# Reading a nanobody interface, mutation by mutation

The target is a SUI1 domain-containing protein from Monilinia.

Target sequence: MLPPIKMEQVENLKTVDPFADAGDVDLKSTNKIHIRSQQVSGPTKRDKEGNVKPRLVTTISGLPDRFDKKKILQFIKKKLACAGTIINDETWGEVIQLQGDLREEVQDFVSDRNGLELSRDLIVLH

Starting nanobody, numbered sequentially along the chain: EVQLVESGGGLVQTGGSLRLSCTASGSLSNFKRMGWYRQVPGTQYELVAGIDSRGDADYEDSVKGRFTISRDNAKNTLYLQMNSLKPEDTGMYYCAGLERGRSSASWGQGTQVTVSS

Structure prediction before any mutation:
């Protein structure tokens, strides 16, 4: 039986190096984690009235390098029942992209004690 | 907690079809998103198809054109129509849904799909 997700698995989302984490956090205290909802290119969908329906994705950029984005992606996909992938951005490096508008759910995960435990002060919702 | 129960799995030959059903103990309108996942033992779960509350469906590339997700709100049932099945579609298929106001999805127990050559 797959569910529930065990809380111990959350700690496996980090690449553990307590000395590197401490220094890295201090030097990058002004860096922000950006959670965006964006329209994506692709086949246009229409609502029942014929109007264009946007296809939306949620991106997470700016996560500190100490986090393993591949593990975080797999955890989020199970937690939120969504599709997703990692894309490469010239500015942000590896960016997590999820299908749908999941900004609030991602913010909760990033800041939750049973998630990434990052301060909400570091999160920018767009 | 909403319960999700899958059915419709089985053994089928390559090229065959199956329709999976997922019956919810509550209204499907309670879900922001529902979907079907599959797993071969020892591998990671793979989202096969998802559908949101607006009816927007999305599919993994390997199943596009062969699988169709749909829902029947009157029966509180989510469907996955699987056509042109291949041996690589073999796995345990799970229904999952994220209810409004919840932070984690609910999952069913799974139904086995086996595609023989």
């Amino acid at each position: 039986m797959l569910p529930p997700i065990k809380m111990e698995q959350v700690e496996n989302l980090k690449t553990v190096d307590p000395f590197a984490d401490a220094g890295d956090v201090d030097l990058k205290s002004t860096n922000k984690i950006h959670i965006r909802s964006q329209q994506v290119s692709g086949p246009t969908k229409r609502d029942k009235e014929g109007n264009v329906k946007p296809r939306l994705v949620t991106t997470i950029s700016g996560l500190p390098d100490r986090f393993d984005k591949k593990k975080i992606l797999q955890f989020i996909k199970k937690k939120l029942a969504c599709a997703g992938t990692i894309i490469n951005d010239e500015t942000w490096g590896e960016v997590i992209q999820l299908q749908g508008d999941l900004r609030e759910e991602v913010q909760d995960f990033v800041s939750d004690r049973n998630g990434l435990e990052l301060s909400r002060d570091l999160i920018v919702l767009h | 907690e909403v319960q999700l129960v899958e059915s419709g799995g089985g053994l089928v030959q390559t090229g065959g079809s199956l329709r999976l059903s997922c019956t919810a103990s509550g209204s499907l309108s309670n879900f922001k998103r529902m979907g079907w996942y599959r797993q071969v033992p020892g591998t990671q779960y793979e989202l096969v198809a998802g559908i949101d509350s607006r009816g927007d469906a999305d599919y993994e590339d390997s199943v596009k054109g062969r699988f169709t997700i749909s829902r029947d709100n009157a029966k509180n049932t989510l469907y996955l129509q699987m056509n042109s099945l291949k041996p690589e579609d073999t796995g345990m298929y799970y229904c999952a849904g994220l209810e409004r106001g919840r932070s984690s999805a609910s999952w069913g127990q799974g139904t086995q799909v086996t595609v023989s050559s």

Every structure and outcome here is a computational prediction, and none comes from an assay.

## Round 1: R33N

The binder's R33, in CDR1, rests against the target's loop residues A81 and C82. True or false: R33N changes binding very little?

Prediction: False; binding improves. N33 keeps those contacts, while the binder's G50 and D52 now reach target Q99. A shorter, neutral side chain may let CDR2 settle closer. This variant becomes the parent, the design on which further mutations are made.

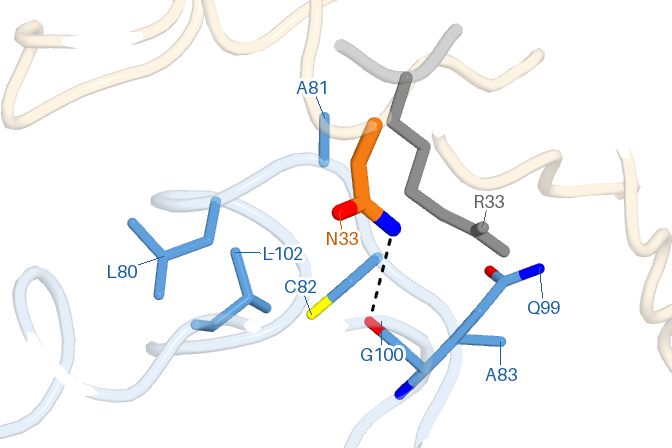
R33N near target A81, C82 and Q99, with the old side chain gray, the new one orange and target residues blue. Throughout, dashed lines are the polar contacts of just the one model drawn; only those that persist from model to model count as bonds in the text.

## Round 2: S103L

In the binder's CDR3, S103 hydrogen-bonds through its backbone to target K79. Does S103L leave binding intact?

Prediction: Yes, essentially untouched. Leucine retains the backbone bond and lies against the target's helical E105 and D108, but the added contact brings no clear benefit. The parent keeps serine.

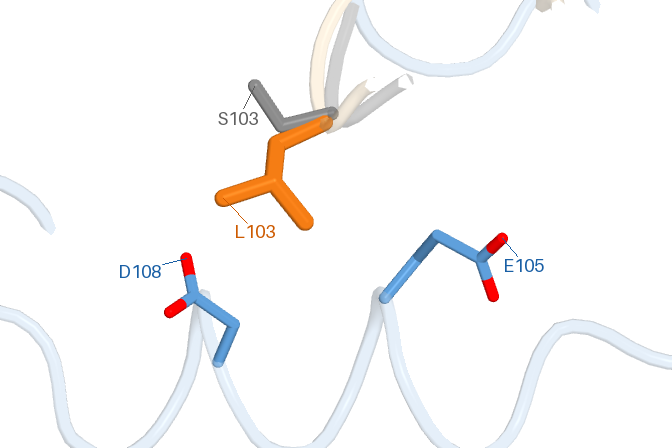
S103L beside target E105 and D108.

## Round 3: K32P

The binder's K32, in CDR1, forms a salt bridge with target E105 and a hydrogen bond to the backbone of target D101. With K32P, is binding increased, decreased or unchanged?

Prediction: Decreased, and sharply. No reliable bound arrangement emerges. Proline removes the positive charge and restricts the backbone, and either could explain the loss. K32 stays.

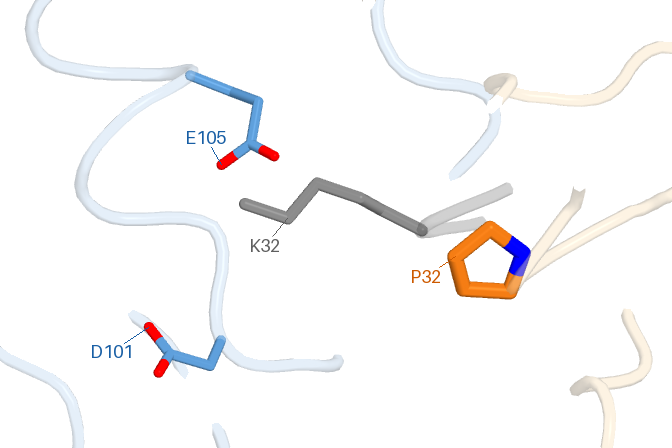
K32P with target D101 and E105.

## Round 4: L28M

L28, also in the binder's CDR1, makes no lasting contact with the target. How would you characterise the outcome of L28M?

Prediction: Unchanged binding. Methionine does not engage the target either, so this exchange of hydrophobic side chains probably falls outside the interface. It is not carried forward.

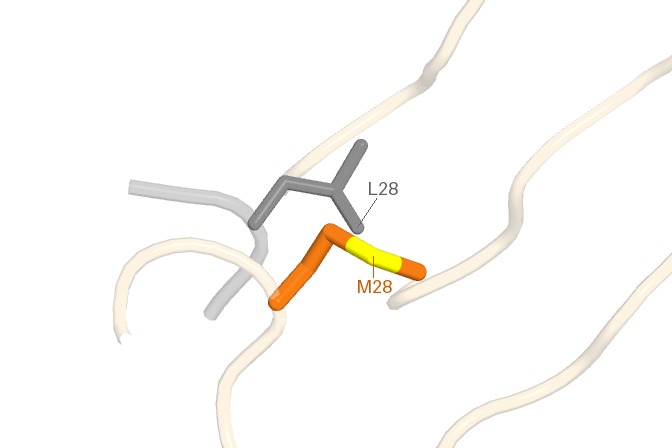
L28M, with no target residue near enough to draw.

## Round 5: S104P

The binder's S104, in CDR3, hydrogen-bonds to target K79. Is S104P an improvement over the parent?

Prediction: No, it's a step backward. Proline touches target I5 and K79, but the hydrogen bond disappears, as does the backbone bond from binder S103 to K79. Nonpolar contact seems a poor substitute for these bonds, and serine stays.

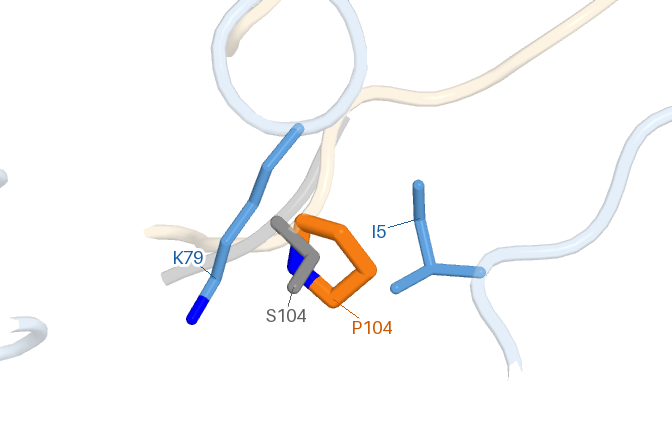
S104P next to target I5 and K79.

## Round 6: L98S/S104Q

Within the binder's CDR3, L98 leans on the target's helical L80, and S104 bonds to target K79. What verdict describes the effect of L98S/S104Q on binding?

Prediction: Decline. It is steep, and the complex cannot be modelled with confidence. Serine gives up hydrophobic bulk and glutamine may be too long for the bond to K79, but this round cannot separate their effects. Both are dropped.

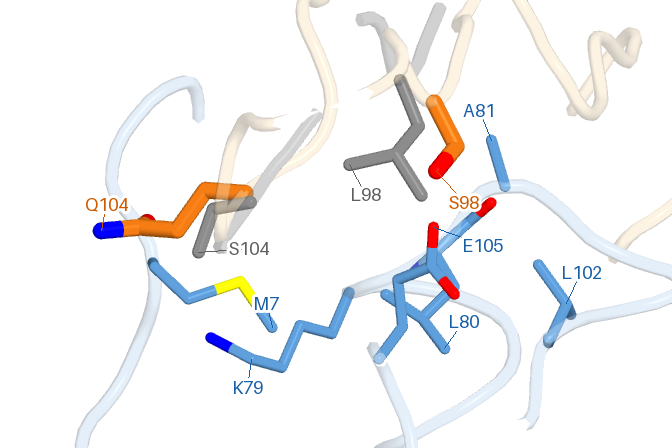
L98S/S104Q among target K79, L80, L102 and E105.

## Round 7: L98T

Now the binder's L98, the partner of target L80, changes alone. True or false: L98T makes very little difference to binding?

Prediction: False; binding deteriorates greatly. Threonine still touches L80 and even hydrogen-bonds to its backbone, while binder D56 loses its salt bridge to target K53. The new bond apparently cannot replace leucine's larger hydrophobic surface. The parent stands.

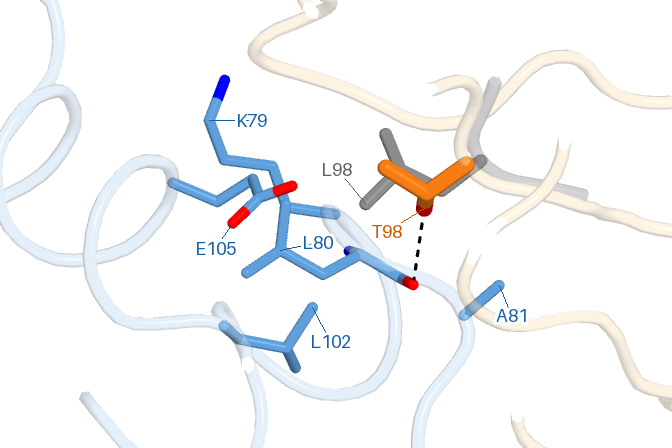
L98T near target L80, L102 and E105.

## Round 8: A105Q

The binder's A105, in CDR3, pairs with target K79 through a backbone-to-backbone hydrogen bond. Does A105Q leave binding intact?

Prediction: No, it severely impairs binding. The binder finds no convincing placement. Glutamine has the same backbone groups, so the likely trouble is a lack of room for its side chain where the chains meet closely. Alanine stays.

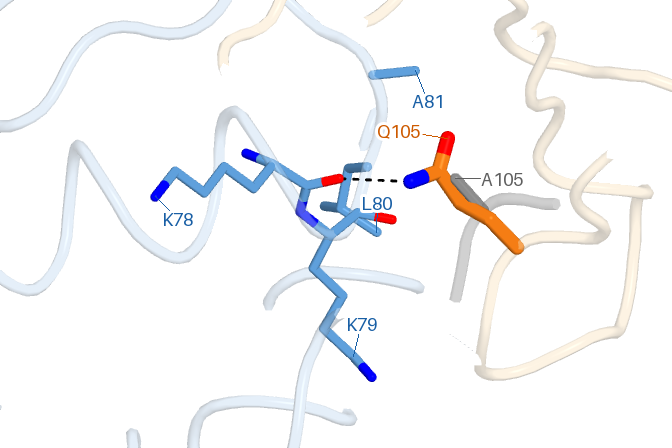
A105Q alongside target K78, K79, L80 and A81.

## Round 9: D58H

In the binder's CDR2, D58 forms a salt bridge with target R55 and touches target A83. Would you classify binding after D58H as increased, decreased or unchanged?

Prediction: Increased. Histidine stays against A83 and hydrogen-bonds to its backbone and to Q99 on a target strand. Binder D52 also gains a bond to Q99, and binder N33 to the backbone of target L80. This network may outweigh the salt bridges lost to target R55 and K53. D58H joins R33N in the parent.

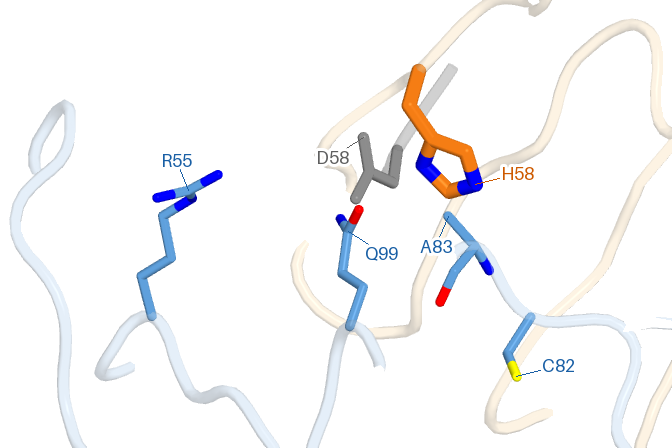
D58H with target R55, A83 and Q99.

## Round 10: N33V

The binder's N33 now bonds to the backbone of target L80 and rests on target A81. How would you characterise binding with N33V?

Prediction: Impaired binding, by a wide margin. There is no dependable structure to inspect. Valine's branched, nonpolar side chain plausibly suits this stretch of target backbone poorly, since it offers no hydrogen bond. N33 remains.

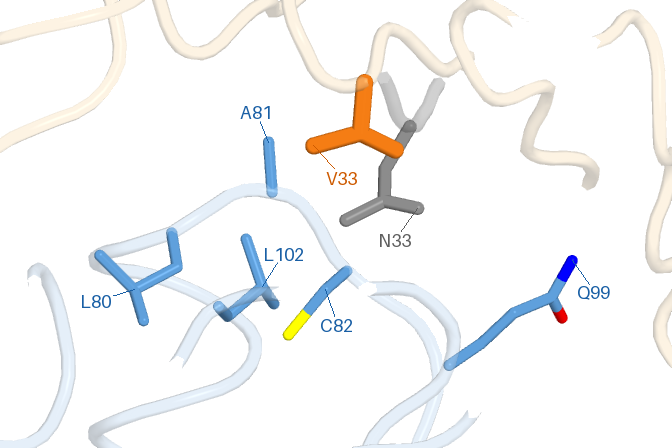
N33V facing target L80, A81 and C82.

## Round 11: N33R/R54N

While binder N33 contacts target L80 and A81, R54 in CDR2 bonds to the backbones of target P43 and K53 and lies along target K45, K53 and R55. Is N33R/R54N an improvement over the parent?

Prediction: No, it's a long step backward. The binder shifts. Its R33 bonds to the L80 backbone and pairs with target E105, but N54 only grazes K53, and bonds to target K45, Q99 and D101 disappear. Arginine at 33 already trails asparagine in round 1, so the loss cannot be assigned to R54N alone. Neither is kept.

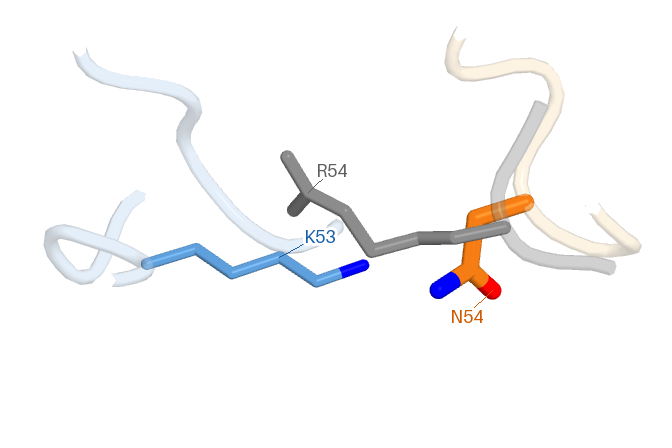
R54N near target K53, with the old binder laid onto the new pose.

## Round 12: D56Y

The binder's D56, in CDR2, makes a salt bridge with target K45 and bonds through its backbone to target Q99. What is the binding consequence of D56Y?

Prediction: None. Tyrosine keeps the Q99 bond, spreads over target T44, K45 and K53 to R55, and bonds to the K45 and K53 backbones. The salt bridge goes, along with hydrogen bonds from binder D52 and R54, so gains and losses may cancel. The parent retains D56.

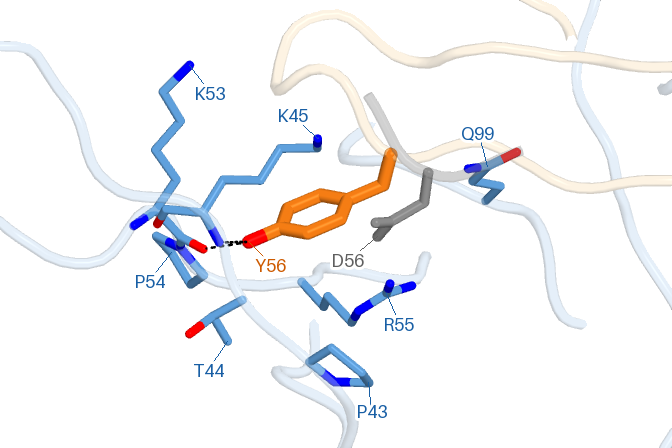
D56Y among target T44, K45, K53, R55 and Q99.

## Round 13: N33D

The amide of binder N33 bonds to the backbone of target L80, and aspartate has almost the same shape. True or false: N33D changes binding very little?

Prediction: False; binding deteriorates badly. No trustworthy complex results. Charged aspartate cannot donate a hydrogen bond to a backbone carbonyl. A need for a donor would explain why asparagine and arginine both give a defined complex while valine and aspartate do not. N33 stays.

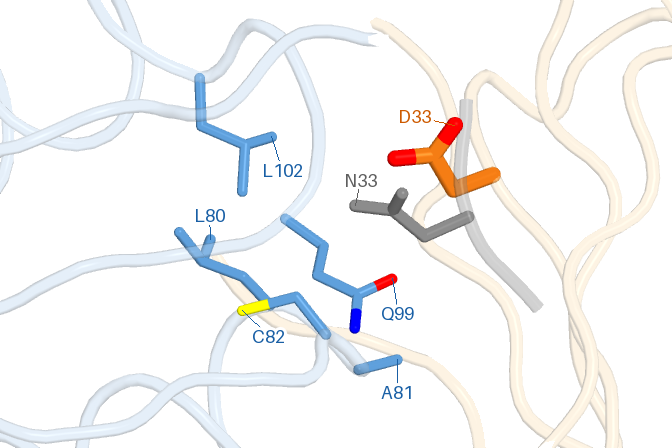
N33D beside target L80, A81 and C82.

## Round 14: H58K/S103L

Binder H58 bonds to target Q99 and the A83 backbone, while binder S103 now only brushes target K79 and L80. Does H58K/S103L leave binding intact?

Prediction: Yes, and it improves it. K58 lies against A83 and Q99, despite the like charge of target R55 nearby. L103 makes a backbone bond to K79 and covers target E105 and D108, while binder N33 loses its bond to L80.

S103L is neutral in an earlier parent and H58K is not tried alone, so the credit belongs to the pair, and the contacts do not clearly explain the gain. Both enter the parent.

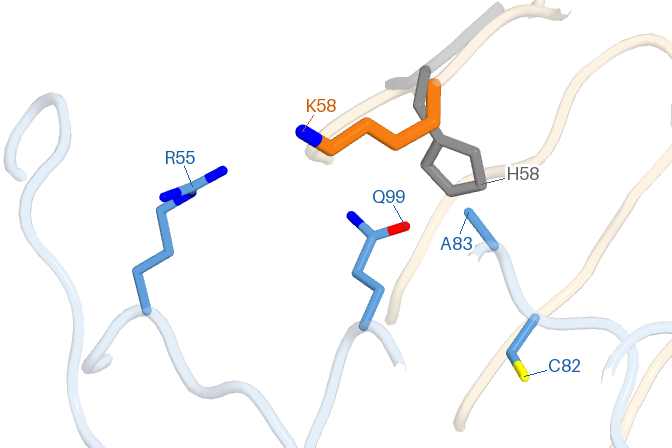
H58K with target R55, A83 and Q99.

## Round 15: A105R

Binder A105 still meets target K79 backbone to backbone. Does A105R leave binding increased, decreased or unchanged?

Prediction: Decreased, and heavily. As with glutamine, no credible bound structure appears. Crowding would explain both results, and the target's nearby lysines may also repel arginine. The mutation is discarded.

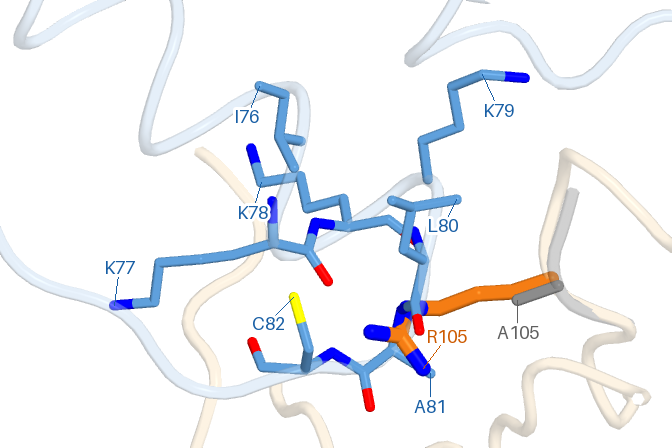
A105R near target I76 to C82, with the variant laid onto the earlier design's pose.

## Round 16: L98A

In this parent, binder L98 sits against target L80 and E105. How would you characterise the outcome of L98A?

Prediction: Strongly impaired binding. The binder's placement becomes uncertain. Alanine is nonpolar but short, and together with threonine it suggests that this site needs leucine's hydrophobic reach. L98 stays.

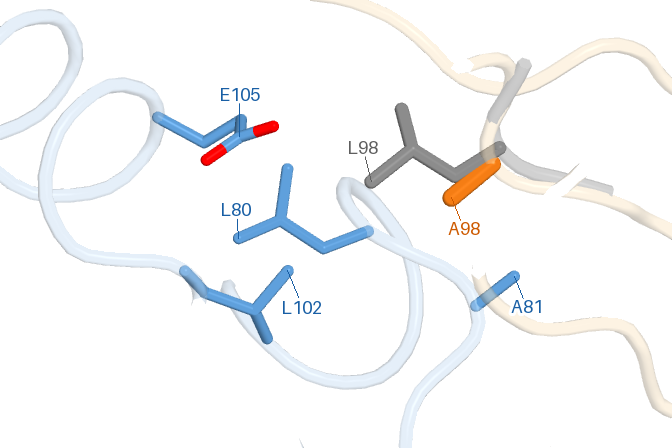
L98A near target L80, L102 and E105, with the variant laid onto the earlier design's pose.

## What does this target want from a binder?

The best design comes from round 14. It carries R33N/D58K/S103L relative to the start and is predicted to bind far better.

Final sequence: EVQLVESGGGLVQTGGSLRLSCTASGSLSNFKNMGWYRQVPGTQYELVAGIDSRGDAKYEDSVKGRFTISRDNAKNTLYLQMNSLKPEDTGMYYCAGLERGRLSASWGQGTQVTVSS

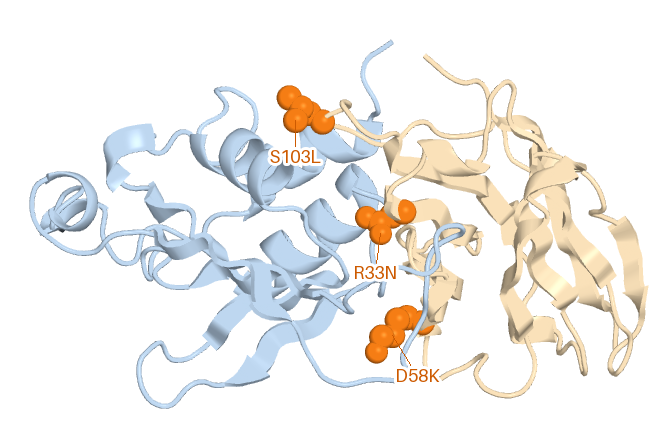
The whole final complex, with the target pale blue, the binder pale orange and side chains that differ from the start as orange spheres.

The predictions favor a close fit along target K77 to A83. The binder supplies a large hydrophobic side chain at L98, a hydrogen-bonding serine at 104, a small residue at A105 and a neutral amide at N33. Its framework residues Y37, Y45, L47 and W107 line the same stretch, though no mutation tests them.

Around this core, the predictions favor binder K32 opposite target E105, and binder K58 together with L103. At binder position 58, histidine also outperforms aspartate, suggesting that reaching target Q99 matters more than pairing with target R55. Binder R54 seems worth keeping, although its contribution is never isolated.

The predictions disfavor proline at binder positions 32 and 104, valine or aspartate at 33, smaller residues at 98 and long side chains at 105. Extra contact alone, as with D56Y or S103L by itself, does not ensure better predicted binding.